Q: The target is a HicB-family antitoxin of a type II toxin-antitoxin system from Rhizorhabdus, and the binder is a nanobody.
Target sequence: MGIYLKGLELYPARVHCEGGLYQADFIDIPHCRAYGTSAIEAEFAAAEALQQHAQMLGRYGRHLPLPSIPAREHRLPDSYVAFIPAPAV
Starting nanobody: QVQLVESGGALVQPGGSLRLSCAASGFTSPLSSMRWYRQAPGKEREWVAGMLVVIDSPSYEDSVKGRFTISRDDARNTVYLQMNSLKPEDTAVYYCNVFNGQYYWGQGTQVTVSS

Computed backbone of the complex, before any changes:
């Protein structure tokens, strides 16, 4: 069961900074990631990356995997989890 | 053909206001997000504001929060940046960027804040 905002599933993405560049990596979607010069820009870009990934899957008749609900106590140093809205269907 | 045209850039005094427009035409798919970037001379381009259409949610870089407002007019297919309480540090070329599954950039419009 996923987390929802305005009827949209939310996908968790881990945001971290490495070498002055922020990177968002989707926990449930290997190799789907986005970048920004700030955490907020990276989260924003993650929503666009998720849409591109969903479009790619749709060309092959596939859908995004179900999002997980990561444990709130599962922290890594210098990172956090953002919840990114799925594209509208 | 797809086009993005920014307008509204001008020379203004500190404390003044401007409204930038980004008129989009020729798109066959709805826009999913809109962004404003700016680039000052000798500096890297920085993100200023963005809007995710699906949740109607604006986001802002910290230095412009409370002063700038991103908005859109779907009937005119236009993105706006309302810029209030302008400072010399806001001097830059402002670029519109939109996304509909692919990214598109405007040509930029110059904003100069000077006495």
């Amino acid at each position: 069961m996923g987390i929802y905002l305005k009827g949209l599933e939310l996908y968790p993405a881990r945001v971290h900074c490495e070498g002055g560049l922020y990177q968002a990596d989707f926990i449930d979607i290997p190799h789907c990631r986005a970048y920004g010069t700030s955490a907020i820009e990276a989260e924003f870009a993650a929503a666009e990356a998720l849409q591109q990934h969903a479009q790619m899957l749709g060309r092959y008749g596939r859908h995004l995997p179900l999002p997980s609900i990561p444990a709130r106590e599962h922290r890594l140093p210098d990172s956090y989890v953002a919840f990114i809205p799925a594209p509208a269907v | 053909q797809v086009q993005l045209v920014e307008s509204g850039g001008a020379l203004v005094q500190p404390g003044g206001s401007l409204r930038l427009s980004c008129a989009a035409s020729g798109f066959t798919s709805p826009l999913s997000s809109m962004r404003w970037y700016r680039q000052a001379p000798g500096k890297e381009r920085e993100w200023v504001a963005g809007m995710l259409v699906v949740i109607d949610s604006p986001s802002y870089e910290d230095s412009v929060k409370g002063r700038f407002t991103i908005s859109r007019d779907d009937a005119r297919n236009t993105v706006y940046l309302q810029m209030n309480s302008l400072k010399p540090e806001d001097t830059a070329v402002y670029y519109c960027n939109v996304f509909n599954g692919q990214y598109y950039w405007g040509q930029g419009t110059q904003v100069t804040v000077s006495s």
Every structure and effect discussed here is a computed prediction, and no experiment has tested any of them. Residue numbers simply count along each chain. The first candidate makes two swaps, Ser32Asn in CDR1 and Gly101Arg in CDR3. How does it fare?

A: It is predicted to be strongly deleterious, so the starting design stays the running best. There, binder Ser32 hydrogen-bonds to target Gln51, and the backbone of Gly101 hydrogen-bonds to target Gln52. Asn32 still touches Gln51 but loses the hydrogen bond, as does position 101. Arg101 also sits near the target's Arg59, and repulsion between two positive charges probably hurts, though the swaps were not separated.

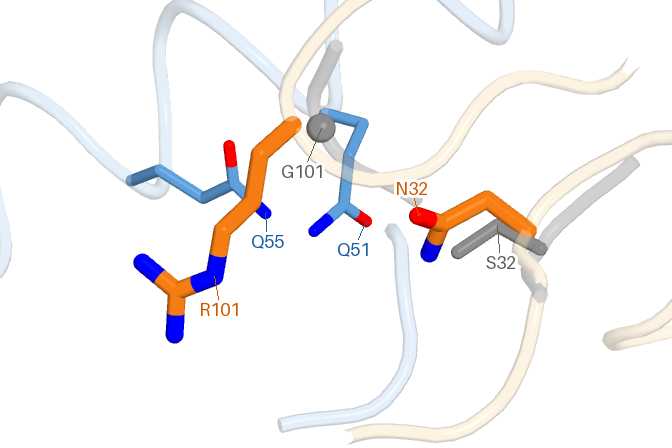
Ser32Asn and Gly101Arg near target Gln51 and Gln55, with the old side chains gray, the new ones orange and the target's residues blue. Only one of the repeated predictions is pictured each time, with dashes for its possible hydrogen bonds; a bond that most other predictions lack is treated as absent in the text.

Q: The next candidate changes CDR2 with Gly50Asp and Leu52Phe. What happens?

A: Predicted affinity falls sharply, and neither swap is kept. Leu52 packs against target Phe44 and Ala47, while Gly50 only grazes Phe44. With both swaps in place, the model finds no reliable placement for the nanobody, so there are no new contacts to read. A likely reason is that a larger, charged side chain at 50 and a bulkier one at 52 crowd a close-fitting surface.

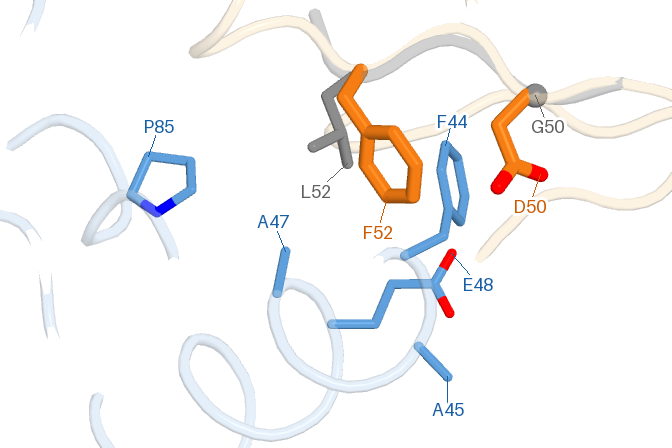
Leu52Phe and Gly50Asp laid onto the earlier design's pose, near target Phe44, Ala45, Ala47, Glu48 and Pro85.

Q: What about three swaps at once: Arg35Tyr in CDR1, Gly50Glu in CDR2 and Tyr103Glu in CDR3?

A: This candidate underperforms in silico by a wide margin, and the running best is unchanged. Arg35 forms salt bridges with target Glu41 and Glu48 and packs on Phe44; Tyr103 hydrogen-bonds to Glu48 and packs on it. The modelled complex loses its defined pose. The trio removes one positive charge and adds two negative ones opposite an acidic patch, which plausibly explains much of the drop.

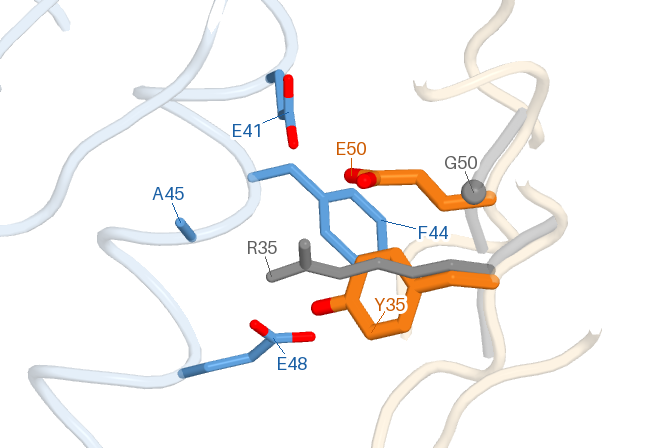
Arg35Tyr and Gly50Glu laid onto the earlier design's pose, near target Glu41, Phe44, Ala45 and Glu48.

Q: Now Ser33Thr in CDR1, Leu52Ile in CDR2 and Gly101Leu in CDR3. Is that combination useful?

A: Yes, it is predicted to bind more tightly, and all three swaps are carried forward. Thr33 keeps Ser33's packing on target Phe44 and Glu48 and its hydrogen bond to Glu48. Ile52 keeps the contacts with Phe44 and Ala47 and adds Pro85. Leu101 packs on Gln51 and Gln55, while its backbone hydrogen-bonds to Gln51 and Gln52. Some contacts vanish, including the Ser32 hydrogen bond to Gln51 and the Tyr37 one to Glu41. The added nonpolar contact probably outweighs them, but no single swap can claim the gain.

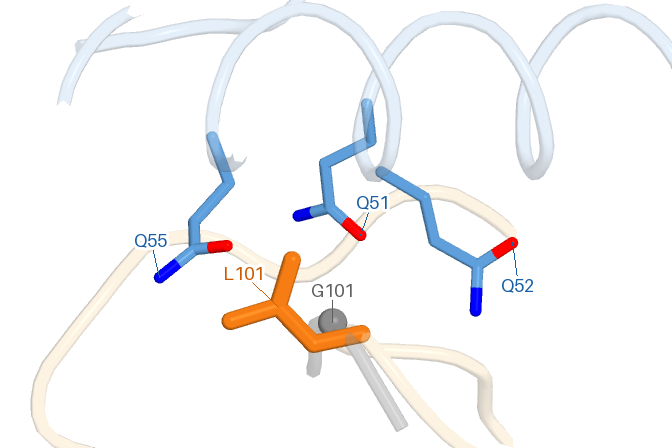
Gly101Leu near target Gln51, Gln52 and Gln55.

Q: On that new background come Arg35Met, Gly50Asn and Ile55Gln, the last also in CDR2. What is the result?

A: The candidate is predicted to bind much more weakly and is set aside. Ile55 packs on target Leu5 and Pro85, and its backbone hydrogen-bonds to Lys6. The nanobody no longer has a dependable modelled pose. Met35 cannot pair with the target's glutamates, and Gln55 puts a polar group against a nonpolar patch; either could contribute.

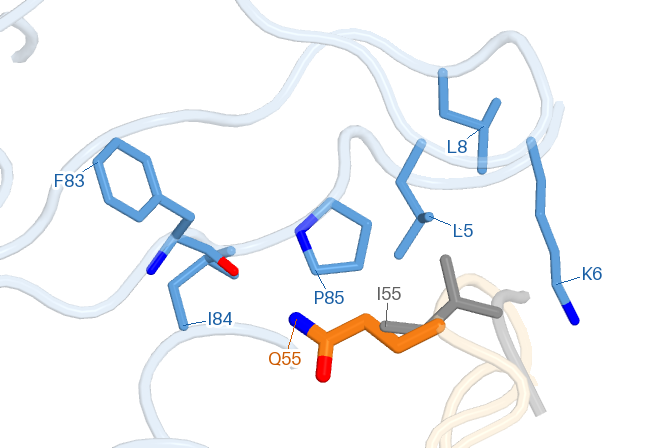
Ile55Gln laid onto the earlier design's pose, near target Leu5, Lys6, Leu8, Phe83, Ile84 and Pro85.

Q: Suppose the replacements are aromatic instead: Arg35Phe, Ile55Phe and Asp56Tyr?

A: That is predicted to be severely deleterious, and the running best stands. Phe35 offers no charge to Glu41 and Glu48. Phe55 is nonpolar like isoleucine but larger, and Asp56, which lies close to target Lys6, loses its negative charge. With no trustworthy pose, the damage cannot be divided among the three, though the missing charge at 35 is a reasonable suspect.

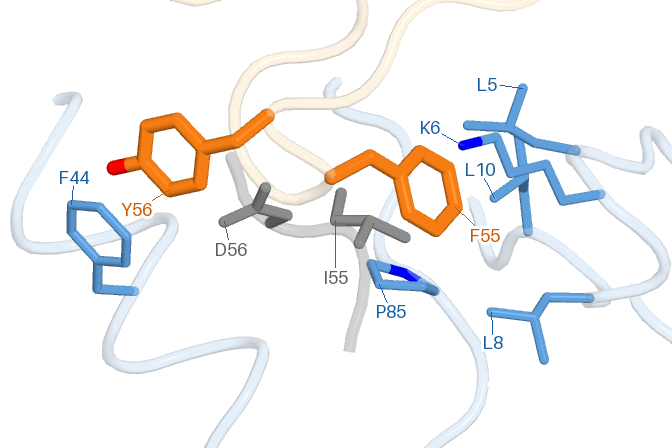
Ile55Phe and Asp56Tyr near target Leu5, Lys6, Leu8, Leu10, Phe44 and Pro85.

Q: And a gentler change in CDR1, Ser32Gly with Arg35Lys?

A: The pair is predicted to be neutral, so it is not adopted. Lys35 still packs on target Phe44 and keeps a salt bridge with Glu48, though the one with Glu41 goes. Gly32 makes only slight contact with Gln51, where Ser32 had packed. Retaining a positive charge at 35 probably explains why the complex survives.

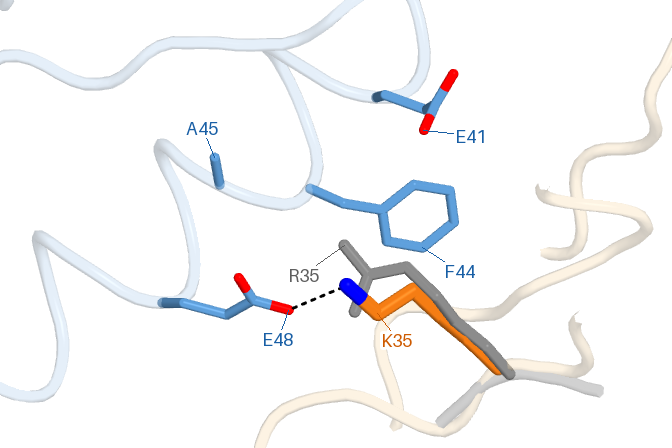
Arg35Lys near target Glu41, Phe44, Ala45 and Glu48.

Q: What do Asp56Lys in CDR2 and Leu101Gly in CDR3 do?

A: Together they are predicted to diminish binding, and neither is kept. Gly101 retains a backbone hydrogen bond to target Gln52 but gives up the one to Gln51 and the packing on Gln51 and Gln55. Lys56 makes no lasting contact, and its positive charge suits nearby Lys6 poorly. Ser32 gains hydrogen bonds to Gln51 and the backbone of Ala47, but these evidently do not compensate.

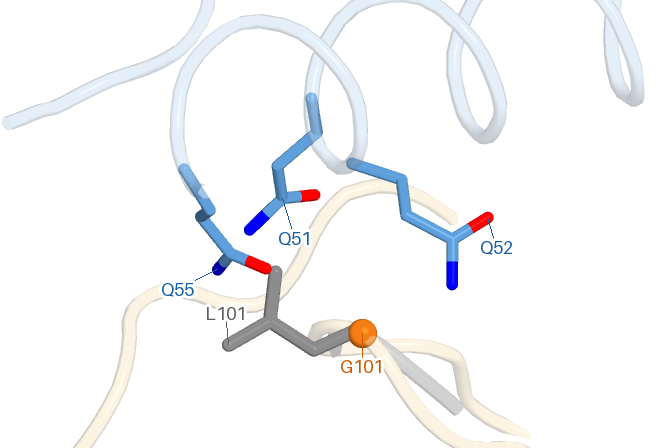
Leu101Gly near target Gln51, Gln52 and Gln55.

Q: Next, two side chains are trimmed: Met34Ala in CDR1 and Val54Ala in CDR2. Does the smaller size matter?

A: This candidate outperforms the running best in silico, and both alanines are carried forward. The contacts do not explain why. Position 34 grazes target Phe44 before and after. Val54 packs on Leu8, Pro85 and Ala88, whereas Ala54 only brushes Lys6 and Leu8, and the backbone hydrogen bond from Ile55 to Lys6 is lost too. The gain belongs to the pair, its cause unresolved.

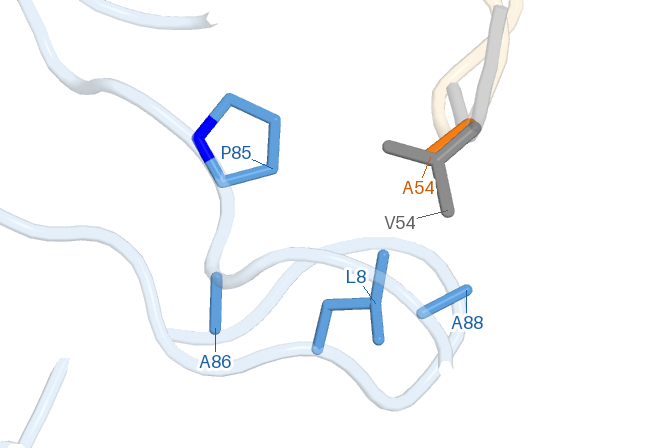
Val54Ala near target Leu8, Pro85, Ala86 and Ala88.

Q: How about Gly50Ala with Ser59Asp, both in CDR2?

A: Predicted binding drops steeply, and the swaps are rejected. Ser59 packs on target Ile40 and Phe44, so Asp59 would bring a negative charge to nonpolar neighbours, a plausible problem. Ala50 adds only a methyl group, but its share is unknown because the pair leaves no confident placement to examine.

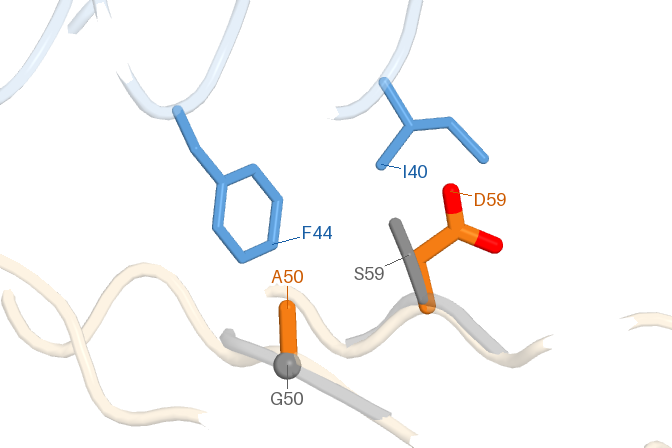
Ser59Asp and Gly50Ala laid onto the earlier design's pose, near target Ile40 and Phe44.

Q: Then Ser32Val in CDR1 is paired with Asn100Ser in CDR3. Which way does that go?

A: It is predicted to be beneficial, and both swaps join the running best. Ser32 makes only light contact with target Ala47, Glu48 and Gln51; Val32 packs on all three. Meanwhile Ser100 loses Asn100's hydrogen bond to Gln51. Greater nonpolar contact at 32 is the likelier source of the gain, though the swaps were not tried apart.

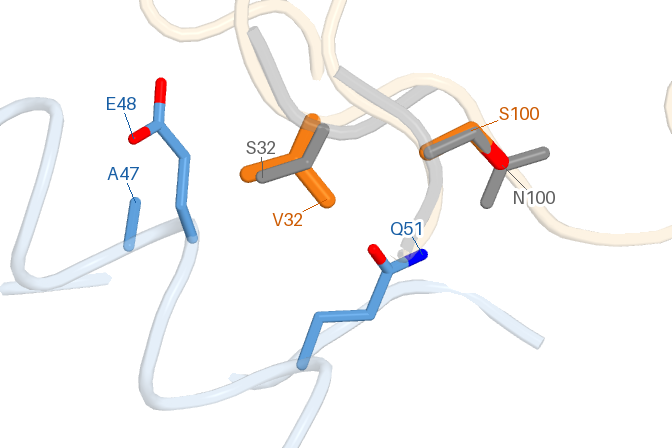
Ser32Val and Asn100Ser near target Ala47, Glu48 and Gln51.

Q: Still in CDR1, what follows from Val32Gln and Thr33Tyr?

A: A large predicted loss, so Val32 and Thr33 remain. Thr33 packs on target Phe44 and Glu48 and hydrogen-bonds to Glu48. Tyr33 is far bulkier, and Gln32 trades a nonpolar side chain for a polar one. The binding pose becomes uncertain, perhaps because the tyrosine does not fit, but the pair leaves that open.

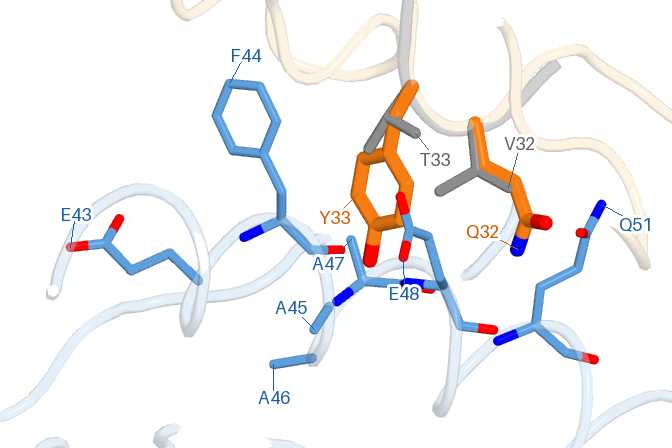
Thr33Tyr and Val32Gln laid onto the earlier design's pose, near target Glu43, Phe44, Ala45, Ala46, Ala47, Glu48 and Gln51.

Q: And Arg35Leu, Gly50Ser and Ala54Gln together?

A: They are predicted to weaken binding greatly, and none is adopted. Leu35 has the bulk to touch target Phe44 but no charge for Glu41 and Glu48, a probable contributor. Ser50 and Gln54 each enlarge a small residue that makes only light contact. Again the model gives no pose firm enough to assign blame.

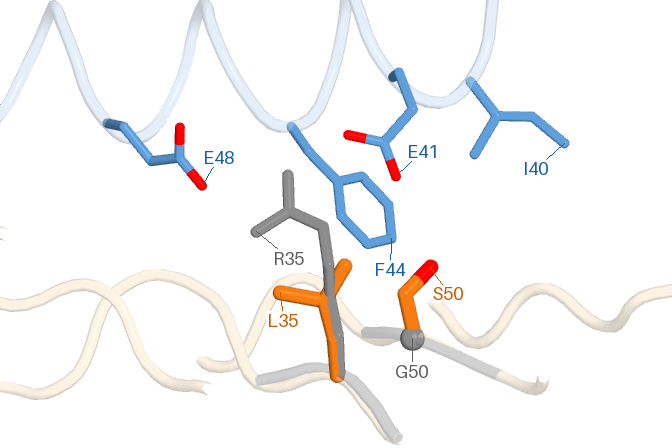
Arg35Leu and Gly50Ser laid onto the earlier design's pose, near target Ile40, Glu41, Phe44 and Glu48.

Q: What of Asp56Glu and Ser59Thr in CDR2, with Phe99Gly in CDR3?

A: The trio fares far worse in the predictions and is dropped. Here the pose is readable. Glu56 keeps Asp56's salt bridge with target Lys6, and Thr59 still packs on Ile40. Phe99, however, packs on Glu48 and Gln52, while Gly99 only skims Glu48. Losing that aromatic bulk is the most visible damage, although the backbone hydrogen bonds of Pro30 and Leu101 to Gln51 disappear as well.

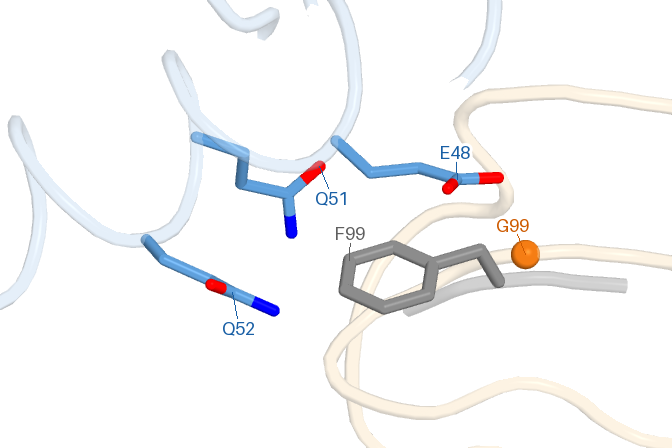
Phe99Gly near target Glu48, Gln51 and Gln52.

Q: Would larger aromatics help in CDR3, with Leu101Tyr and Tyr103Trp?

A: No, this pair is expected to bind more weakly, and the running best holds. Tyr101 keeps both backbone hydrogen bonds, packs on target Gln52 and Gln55, and gains a hydrogen bond to Arg59. Trp103 still packs on Glu48 but loses Tyr103's hydrogen bond to it. That loss may matter more than the gains, though the two effects are not isolated.

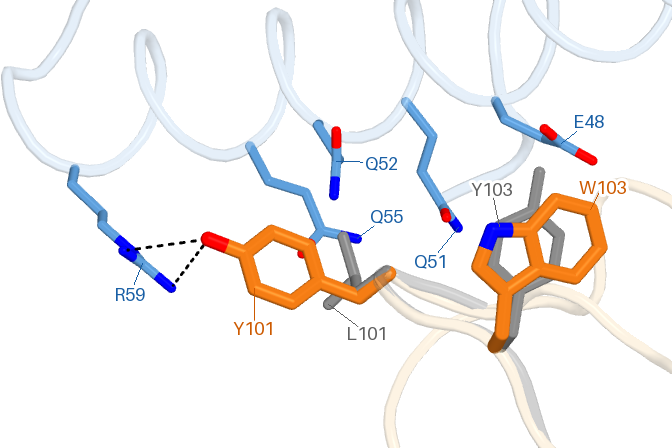
Leu101Tyr and Tyr103Trp near target Glu48, Gln51, Gln52, Gln55 and Arg59.

Q: What if negative charges go in, with Arg35Glu and Ile55Asp?

A: The candidate is predicted to be heavily deleterious, and both swaps are refused. Glu35 would face target Glu41 and Glu48, replacing attraction with repulsion, while Asp55 would set a charge against nonpolar Leu5 and Pro85. Both are plausible causes, and no reliable pose remains to weigh them.

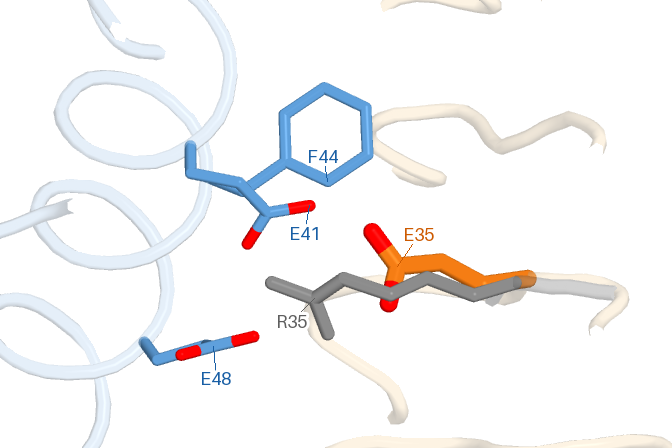
Arg35Glu laid onto the earlier design's pose, near target Glu41, Phe44 and Glu48.

Q: Which design stands as the overall best, and how does it compare with the start?

A: It is the running best carrying Ser32Val, Ser33Thr, Met34Ala, Leu52Ile, Val54Ala, Asn100Ser and Gly101Leu. It is predicted to bind far more tightly than the starting nanobody, with a confidently modelled interface.
Final sequence: QVQLVESGGALVQPGGSLRLSCAASGFTSPLVTARWYRQAPGKEREWVAGMIVAIDSPSYEDSVKGRFTISRDDARNTVYLQMNSLKPEDTAVYYCNVFSLQYYWGQGTQVTVSS

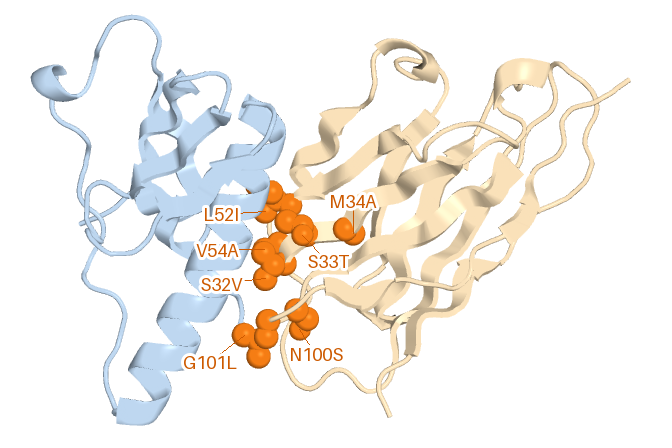
The whole final complex, with the target pale blue, the binder pale orange and the side chains changed from the start shown as orange spheres.

Q: So what does this target want from a binder?

A: The predictions favor a positive charge at binder position 35, facing target Glu41 and Glu48. Arginine holds both, lysine was tolerated alongside Ser32Gly, and every uncharged or acidic replacement came in a candidate that did much worse. Nearby, Tyr103 is best kept for its contact with Glu48, and a compact threonine at 33 serves better than tyrosine appears to.

Around that charged centre, moderate nonpolar side chains look best: valine at 32, isoleucine at 52 and 55, and leucine at 101. Phe99 supplies aromatic bulk against Glu48 and Gln52. Asp56 suits Lys6, and Ser59 sits acceptably by Ile40. Alanines at 34 and 54 are favored as a pair, for reasons the contacts leave unclear.

What to avoid is acid near the two glutamates, positive charge near Lys6 or Arg59, and polar or oversized residues at 55. Glycine at 50 is also safest left alone, since every candidate replacing it fell sharply. Most of these lessons rest on combined swaps, so they are leanings for each position, not proof.